# Reading a nanobody interface, one mutant at a time

The starting design is a 120-residue nanobody modelled against an iron-binding zinc finger CDGSH type domain-containing protein from a Dehalococcoidia bacterium. All structures and outcomes here are computed predictions about the interface, not measurements.

Target sequence: MRAARRADMADEMRIQVMNGGPYVVSGGVPLTEMAPVQTLNGENVDWHVLRELDESRDLYALCRCGRSNDKPYCDGSHATEPWAEAETADRRPMADRANRIEGPAGVMLDDESICIGAGFCGTKTTNAWDLINEEGDEAAERVTAMVARCPTGRLAMISAGGDSLEPAADPEIAVVPGGPLWVRGGVSVESADGAPWPGQSRRTLCRCGASNNKPFCDGAHSDIHFDER

Starting design: QLQLVETGGGLVKPGGSLRLSCVVSGFTFDIFALAWVRQAPGKELEWVSDIYWFNGRTYYADSVKGRFTISTDNAKNTLYLQMSSLKPEDTAVYYCARERLLGRREYDYWGQGTQVTVSS

Predicted starting complex, target first:
């Protein structure tokens, strides 16, 4: 019930990238820690909440540089020496930067630049690229569900009628241990220069400091063996 | 080295006003709050108010809302606490402190404190 308290008197949920510094999160965005659920064959098929993190304030800061001694929170370590902080990601909306793959169910957008290797886009027997080419409602439902599990939004479905098929989710930031921040529910992200990054319902933000696609994760955390220490 | 120095304490009658100052030096301040924290005789530390320098947001303990105002003066590197409608229960040593983690009310740098005494 948004109308019970006028929205223009409350701070909006947003993430601000600070120049040379952390992500500052405002508006009371829930913060959790989540990990993939795997099959016995190591296939990522779902997400599991490991814990809910402290939400006693509507304002907090998350490490972006990878140096904090109190991860996921910023402790000021970013200021101790220069780091590769520049935001270099493509500023165009997803629809303008992604490859389009047309099939019977509609269009799958594929932006490999934001892939982190999470492995949700395939199973032992199939994958999103096979399913988008299959006829029938069952294949359409399967590809849509499979694509929706990816945290980055690398793959996104547009129905044959032109509607975005992004999954509904409440606003949230999920910390992935050894990995990125997973932004859910369309929480806005503002660049250090004050301009908004184009809206997306889901995305992952670099917290290891090593992405070549900042502020977004590109999987570099795996290459540097990023951990919570 | 970061240093925090409080001044402005003293003896005041109930209903009176005081302004505390905290001069900050050696500080490269971008996102962390500066806070006022107080300790009444025989009591635990109590968070009073904080302000985030970079965006100007302020927060107050319920016990002081409407009576105390926190502010900063960037040109003077000074944090203020304007206290009005003072009560005997506001009697405490008031410390200026720097937040260790944004939003966590944990502090890594402290001033030496200034005594505020509210009595008839």
């Amino acid at each position: 019930m948004r109308a019970a308290r006028r929205a223009d008197m409350a701070d909006e949920m947003r993430i601000q990238v600070m120049n040379g510094g952390p992500y500052v999160v405002s508006g009371g965005v829930p913060l959790t820690e989540m990990a993939p659920v795997q099959t016995l064959n190591g296939e990522n098929v779902d997400w599991h909440v490991l814990r809910e993190l402290d939400e006693s304030r509507d304002l907090y800061a998350l490490c972006r540089c990878g140096r904090s001694n109190d991860k996921p929170y910023c402790d000021g370590s970013h200021a101790t020496e220069p780091w590769a902080e520049a935001e270099t990601a493509d500023r165009r909306p997803m629809a303008d930067r992604a490859n389009r793959i047309e099939g019977p169910a509609g269009v799958m957008l594929d932006d490999e630049s934001i892939c982190i290797g999470a492995g949700f886009c395939g199973t032992k027997t199939t994958n999103a690229w096979d399913l988008i080419n299959e006829e029938g409602d069952e294949a359409a439902e399967r590809v849509t569900a499979m694509v929706a599990r990816c945290p980055t939004g690398r793959l996104a479905m547009i129905s044959a009628g032109g509607d975005s098929l992004e999954p509904a989710a409440d606003p949230e930031i999920a910390v992935v241990p050894g990995g990125p921040l997973w932004v859910r529910g369309g929480v806005s992200v503002e660049s250090a220069d004050g301009a908004p990054w184009p809206g997306q319902s889901r995305r992952t933000l670099c917290r290891c400091g090593a992405s070549n696609n900042k502020p977004f994760c590109d999987g570099a955390h795996s290459d540097i063996h990023f951990d919570e220490r | 080295q970061l240093q925090l120095v409080e001044t402005g304490g003293g003896l005041v009658k109930p209903g009176g006003s005081l302004r505390l100052s905290c001069v900050v030096s050696g500080f490269t301040f971008d996102i962390f709050a500066l806070a006022w924290v107080r300790q009444a005789p025989g009591k635990e530390l109590e968070w009073v108010s904080d302000i985030y320098w970079f965006n100007g947001r302020t927060y107050y303990a319920d016990s002081v809302k409407g009576r105390f105002t926190i502010s900063t003066d960037n040109a003077k590197n000074t944090l203020y606490l304007q206290m009005s409608s003072l009560k005997p229960e506001d009697t405490a040593v008031y410390y200026c402190a720097r937040e260790r983690l944004l939003g966590r009310r944990e502090y890594d740098y402290w001033g030496q404190g200034t005594q505020v005494t509210v009595s008839s």

Numbering runs sequentially along each chain, not by an antibody scheme. All three of the binder's variable loops, or CDRs, reach the target. In CDR1, Ile31 rests on target Met18 and Pro22. In CDR2, Phe54 lies against target Met18 and Val24, while Asp50 and Tyr52 engage target Arg57. In CDR3, Arg100 and Leu101 meet the target loop carrying Asp70 and Asp75, and Leu102 covers the target strand from Leu59 to Ala61. This design is the current lead until a mutant improves on it.

## 1. I31S

The first mutant is I31S, predicted to be a far looser binder than the current lead. Binder Ile31 supplies a nonpolar surface against target Met18 and Pro22. Serine is shorter and polar, so lost hydrophobic packing is a likely cause, although the mutant cannot be placed reliably on the target.

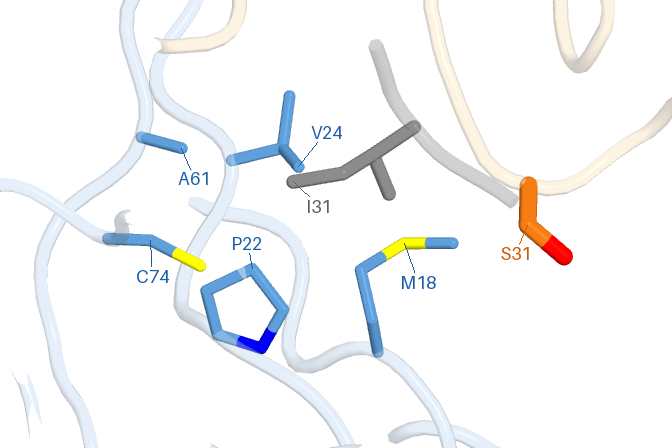
I31S is overlaid on the earlier pose near target Met18, Pro22 and Val24, with the old side chain gray, the new one orange and target residues blue. Here and below, any dashes link polar atoms that lie close in one sampled model; the text follows the consensus of the predictions, so the two can differ.

## 2. F32W/G103I/R104L

Predicted affinity after F32W/G103I/R104L stands far below that of the current lead. Binder Phe32 lies along target Cys74, Asp75 and Gly76, while binder Gly103 and Arg104 only graze the surface. Added bulk at 32 or 103 could crowd the interface, but no dependable pose emerges, and the three effects cannot be separated.

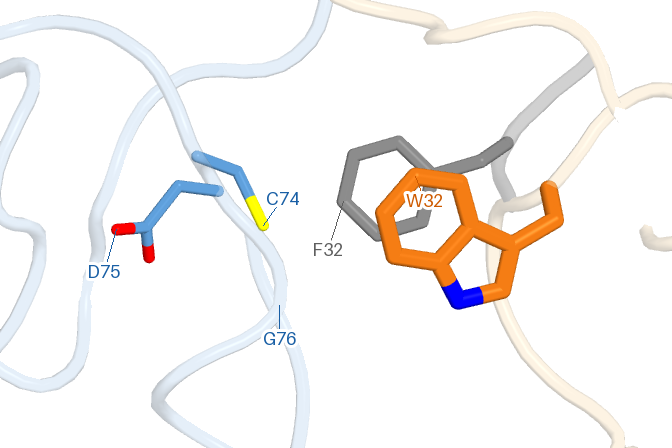
F32W is shown with target Cys74, Asp75 and Gly76.

## 3. G103E

With G103E, binding is expected to decrease sharply. Binder Gly103 brushes target Ser56, Arg57 and Leu59. A glutamate might seem a natural partner for that arginine, but no credible complex supports the pairing. Glycine takes little room and allows unusual backbone angles, and either property may matter here.

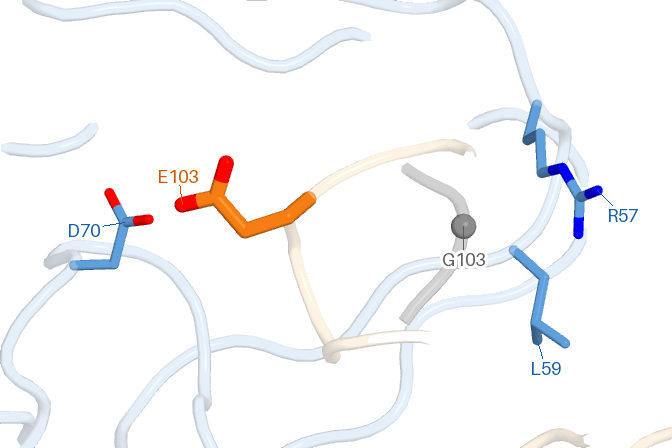
G103E is overlaid on the earlier pose near target Arg57, Leu59 and Asp70.

## 4. D30S/A33S/R100K

D30S/A33S/R100K makes predicted binding much weaker. In the current lead, Asp30 hydrogen-bonds to target His78, Arg100 forms a salt bridge with target Asp70, and Ala33 has no steady contact. Lysine keeps arginine's charge but lacks its broad hydrogen-bonding head. That may contribute, though the mutant's placement is uncertain and the serines could also be responsible.

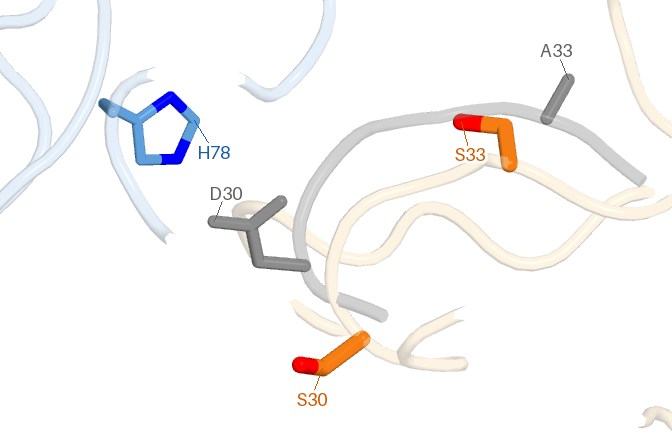
D30S and A33S are shown with target His78.

## 5. G103D

If the binder takes on G103D, its engagement with the target will likely be severely impaired. Glycine's light contact with target Ser56, Arg57 and Leu59 gives way to an unresolved binding mode. The shorter acid also fares badly, which suggests that glutamate's length was not the whole problem.

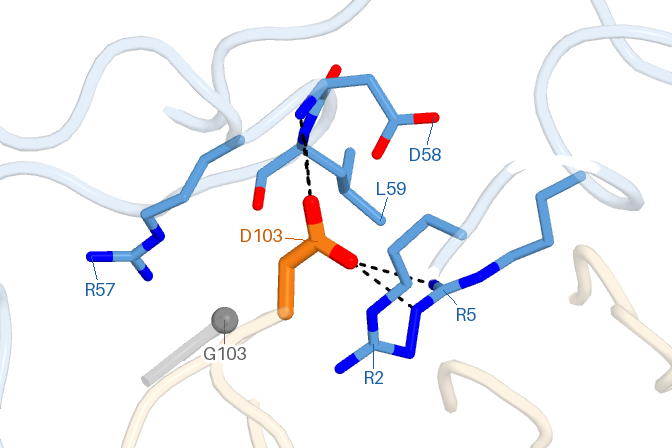
G103D is shown with target residues including Arg57, Asp58 and Leu59.

## 6. R100Q

When R100Q is introduced, the modelled complex is far weaker. Glutamine can donate hydrogen bonds but, being neutral, cannot replace the salt bridge from binder Arg100 to target Asp70. Its own contacts are uncertain, yet this single substitution points to the arginine as an important anchor.

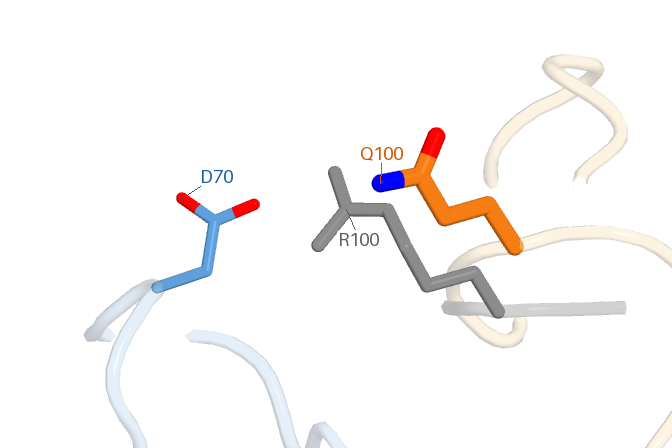
R100Q is shown with target Asp70.

## 7. F54R/Y59R/L101T

Next comes F54R/Y59R/L101T, predicted to be a much looser binder than the current lead. Binder Phe54 sits on target Met18 and Val24, binder Tyr59 hydrogen-bonds to target Asp58, and binder Leu101 leans on target Asp70 and Asp75. Putting charge on a nonpolar patch or shrinking residue 101 could be costly, but no trustworthy structure singles out a cause.

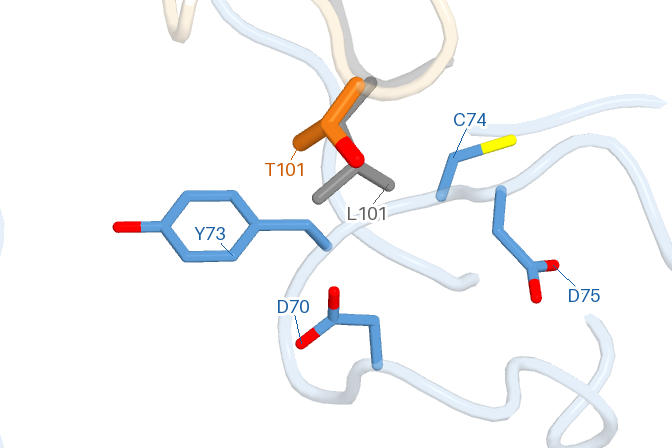
L101T is overlaid on the earlier pose near target Asp70, Tyr73, Cys74 and Asp75.

## 8. R57Q/Y59D/R104Y

Computed affinity after R57Q/Y59D/R104Y stands below that of the current lead. The binder's own Arg57 forms salt bridges with target Asp11 and Asp58, the latter also the partner of binder Tyr59. Removing a positive charge and adding a negative one beside these acids plausibly hurts. The new arrangement is unclear, as is the part played by binder Tyr104.

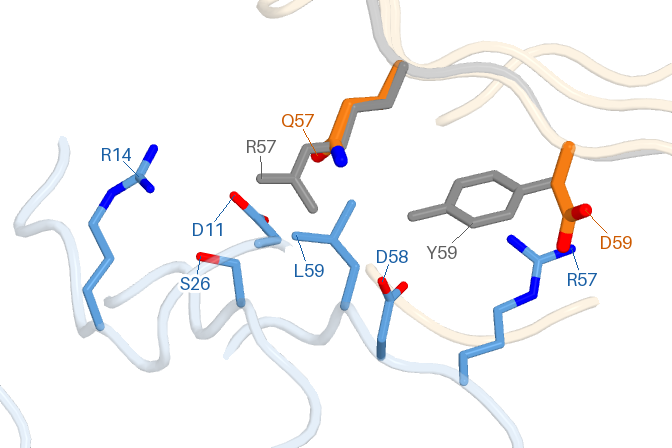
R57Q and Y59D are overlaid on the earlier pose near target residues including Asp11 and Asp58.

## 9. L101R/L102M/G103Q

With L101R/L102M/G103Q, binding is expected to fall steeply. The binder's two leucines cover target Asp70, Asp75 and the Leu59 to Ala61 strand, and their replacements find no convincing fit. An arginine near aspartates is apparently not enough here, though losing binder Gly103 might explain the result on its own.

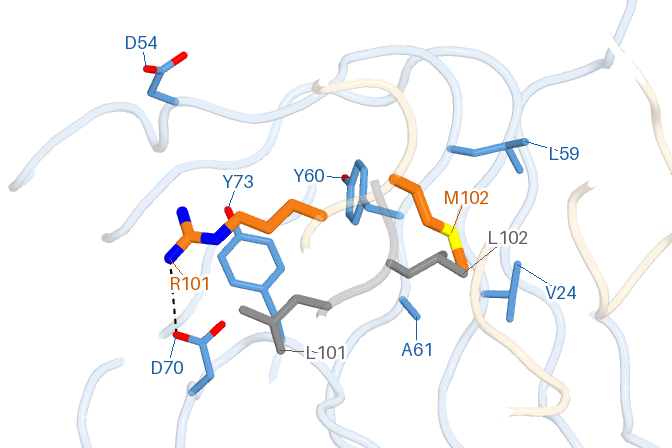
L101R and L102M are shown with target residues including Leu59, Tyr60, Ala61 and Asp70.

## 10. R100D

R100D makes modelled binding far weaker. In the current lead's geometry, it would swap the salt bridge to target Asp70 for two neighbouring negative charges. Repulsion is a reasonable inference despite the ill-defined pose, although R100Q suggests that losing the arginine is already enough.

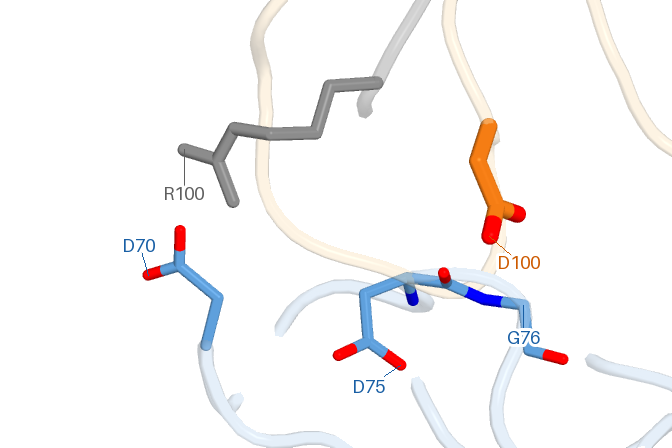
R100D is overlaid on the earlier pose near target Asp70, Asp75 and Gly76.

## 11. L101Q

If the binder takes on L101Q, its engagement is predicted to be impaired. Binder Leu101 lies against target Asp70 and Asp75, a reminder that charged residues also offer carbon and backbone surfaces for packing. Where glutamine would settle is unknown, but the result suggests that this spot prefers a nonpolar side chain.

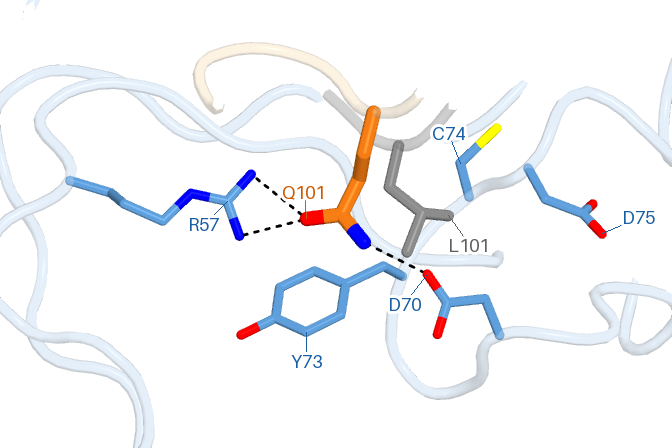
L101Q is shown with target residues including Asp70, Tyr73 and Asp75.

## 12. Y52W/G103T/R104I

When Y52W/G103T/R104I is introduced, the predicted complex is much weaker. Binder Tyr52 hydrogen-bonds to target Arg57 and rests on target Leu59, where tryptophan may be too large. However, this mutant also replaces binder Gly103 and yields no reliable geometry, so tryptophan cannot be blamed individually.

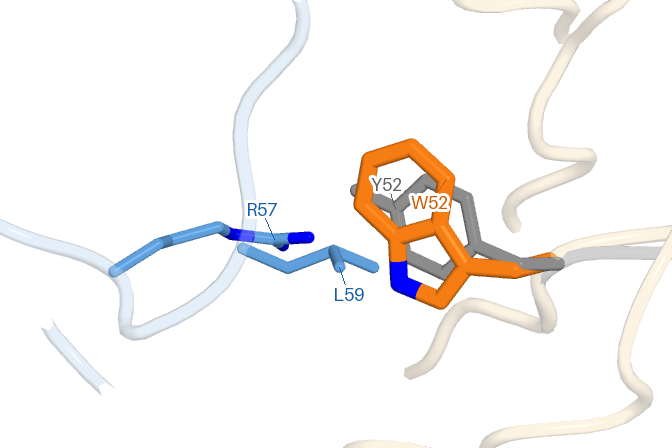
Y52W is overlaid on the earlier pose near target Arg57 and Leu59.

## 13. T28K/Y52I/F54I

Next comes T28K/Y52I/F54I, predicted to be a tighter binder than the current lead. Locally, contact actually shrinks. Binder Ile52 loses tyrosine's hydrogen bond and only skims target Arg57 and Leu59. Binder Ile54 just reaches target Met18, whereas phenylalanine covered both Met18 and Val24. Binder residue 28 has no steady contact before or after.

The pose shifts, however. Binder Glu99 gains a salt bridge with target Arg57, binder Phe29 meets target Gly76, and binder Leu101 reaches target Tyr73. In exchange, binder Asp30 releases target His78, and binder Phe32 leaves target Asp75 and Gly76. Smaller CDR2 side chains may let the nanobody settle differently, though no substitution can be credited alone. This mutant becomes the current lead, carrying all three forward.

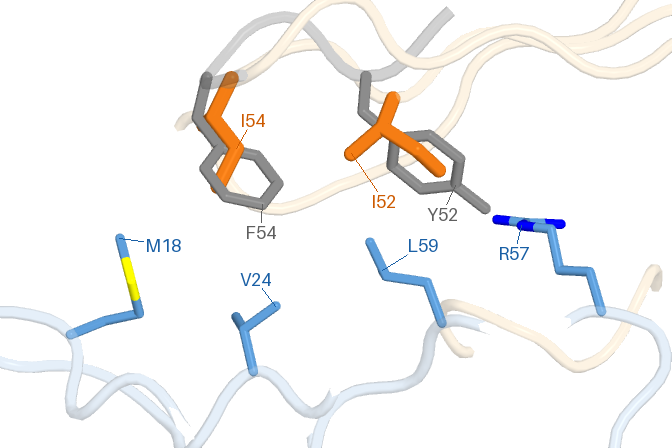
Y52I and F54I are shown with target Met18, Val24, Arg57 and Leu59.

## 14. D50H

Predicted affinity after D50H stands far below that of the current lead. Binder Asp50 forms a salt bridge with target Arg57, and histidine is bulkier and not negatively charged. The mutant has no well-defined placement, but the loss suggests that binder Glu99 cannot compensate.

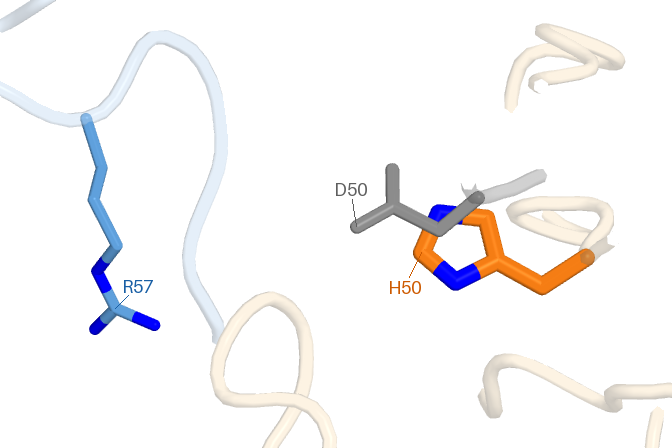
D50H is shown with target Arg57.

## 15. L101I

With L101I, binding is expected to increase relative to the current lead. Isoleucine touches the same target residues as leucine, Asp70, Tyr73 and Asp75, so these contacts alone do not explain the gain. Elsewhere, binder Ile52, Ile54 and Tyr59 gain packing against target Arg57, Met18 and Asp58, respectively. Binder Arg104 loses hydrogen bonds to target Tyr73 and the backbone of target Asp54. Isoleucine branches closer to the backbone, which may adjust the fit while keeping the site nonpolar. The substitution is kept.

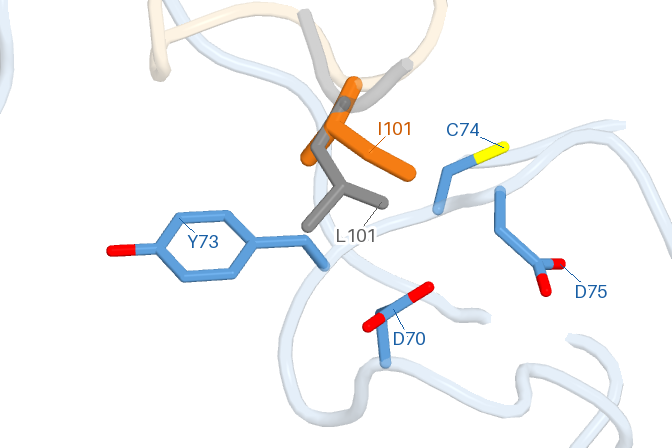
L101I is shown with target Asp70, Tyr73, Cys74 and Asp75.

## What this target wants from a binder

The best design overall is T28K/Y52I/F54I/L101I. It is predicted to bind far better than the starting design, with moderate confidence in the modelled interface.

Final design: QLQLVETGGGLVKPGGSLRLSCVVSGFKFDIFALAWVRQAPGKELEWVSDIIWINGRTYYADSVKGRFTISTDNAKNTLYLQMSSLKPEDTAVYYCARERILGRREYDYWGQGTQVTVSS

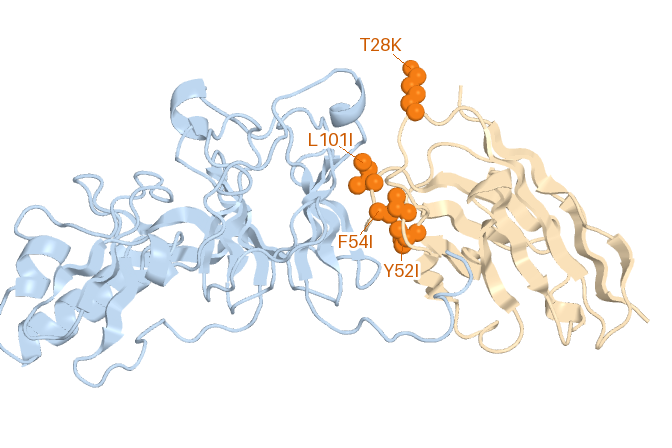
The whole final complex is shown with the target pale blue, the binder pale orange and side chains that differ from the start as orange spheres.

The predictions favor matched charges at the anchors. Binder Arg100 pairs with target Asp70 and Asp75, binder Asp50 and Glu99 with target Arg57, and binder Arg57 with target Asp58. Single substitutions support Arg100 and Asp50 most directly.

Around these, they favor aliphatic packing: binder Ile31 on target Met18 and Pro22, and binder Ile101 on target Asp70, Tyr73 and Asp75. The binder's Ile52, Ile54 and Leu102 fit the same theme, although those positions change only in combination. Binder position 103 is best left as glycine, whose backbone hydrogen-bonds to target Ser56 in the final model.

For the binder, the predictions argue against polar replacements at 31 or 101, removing the charge at 50 or 100, and adding a side chain at 103, even one whose charge seems to complement the nearby target surface.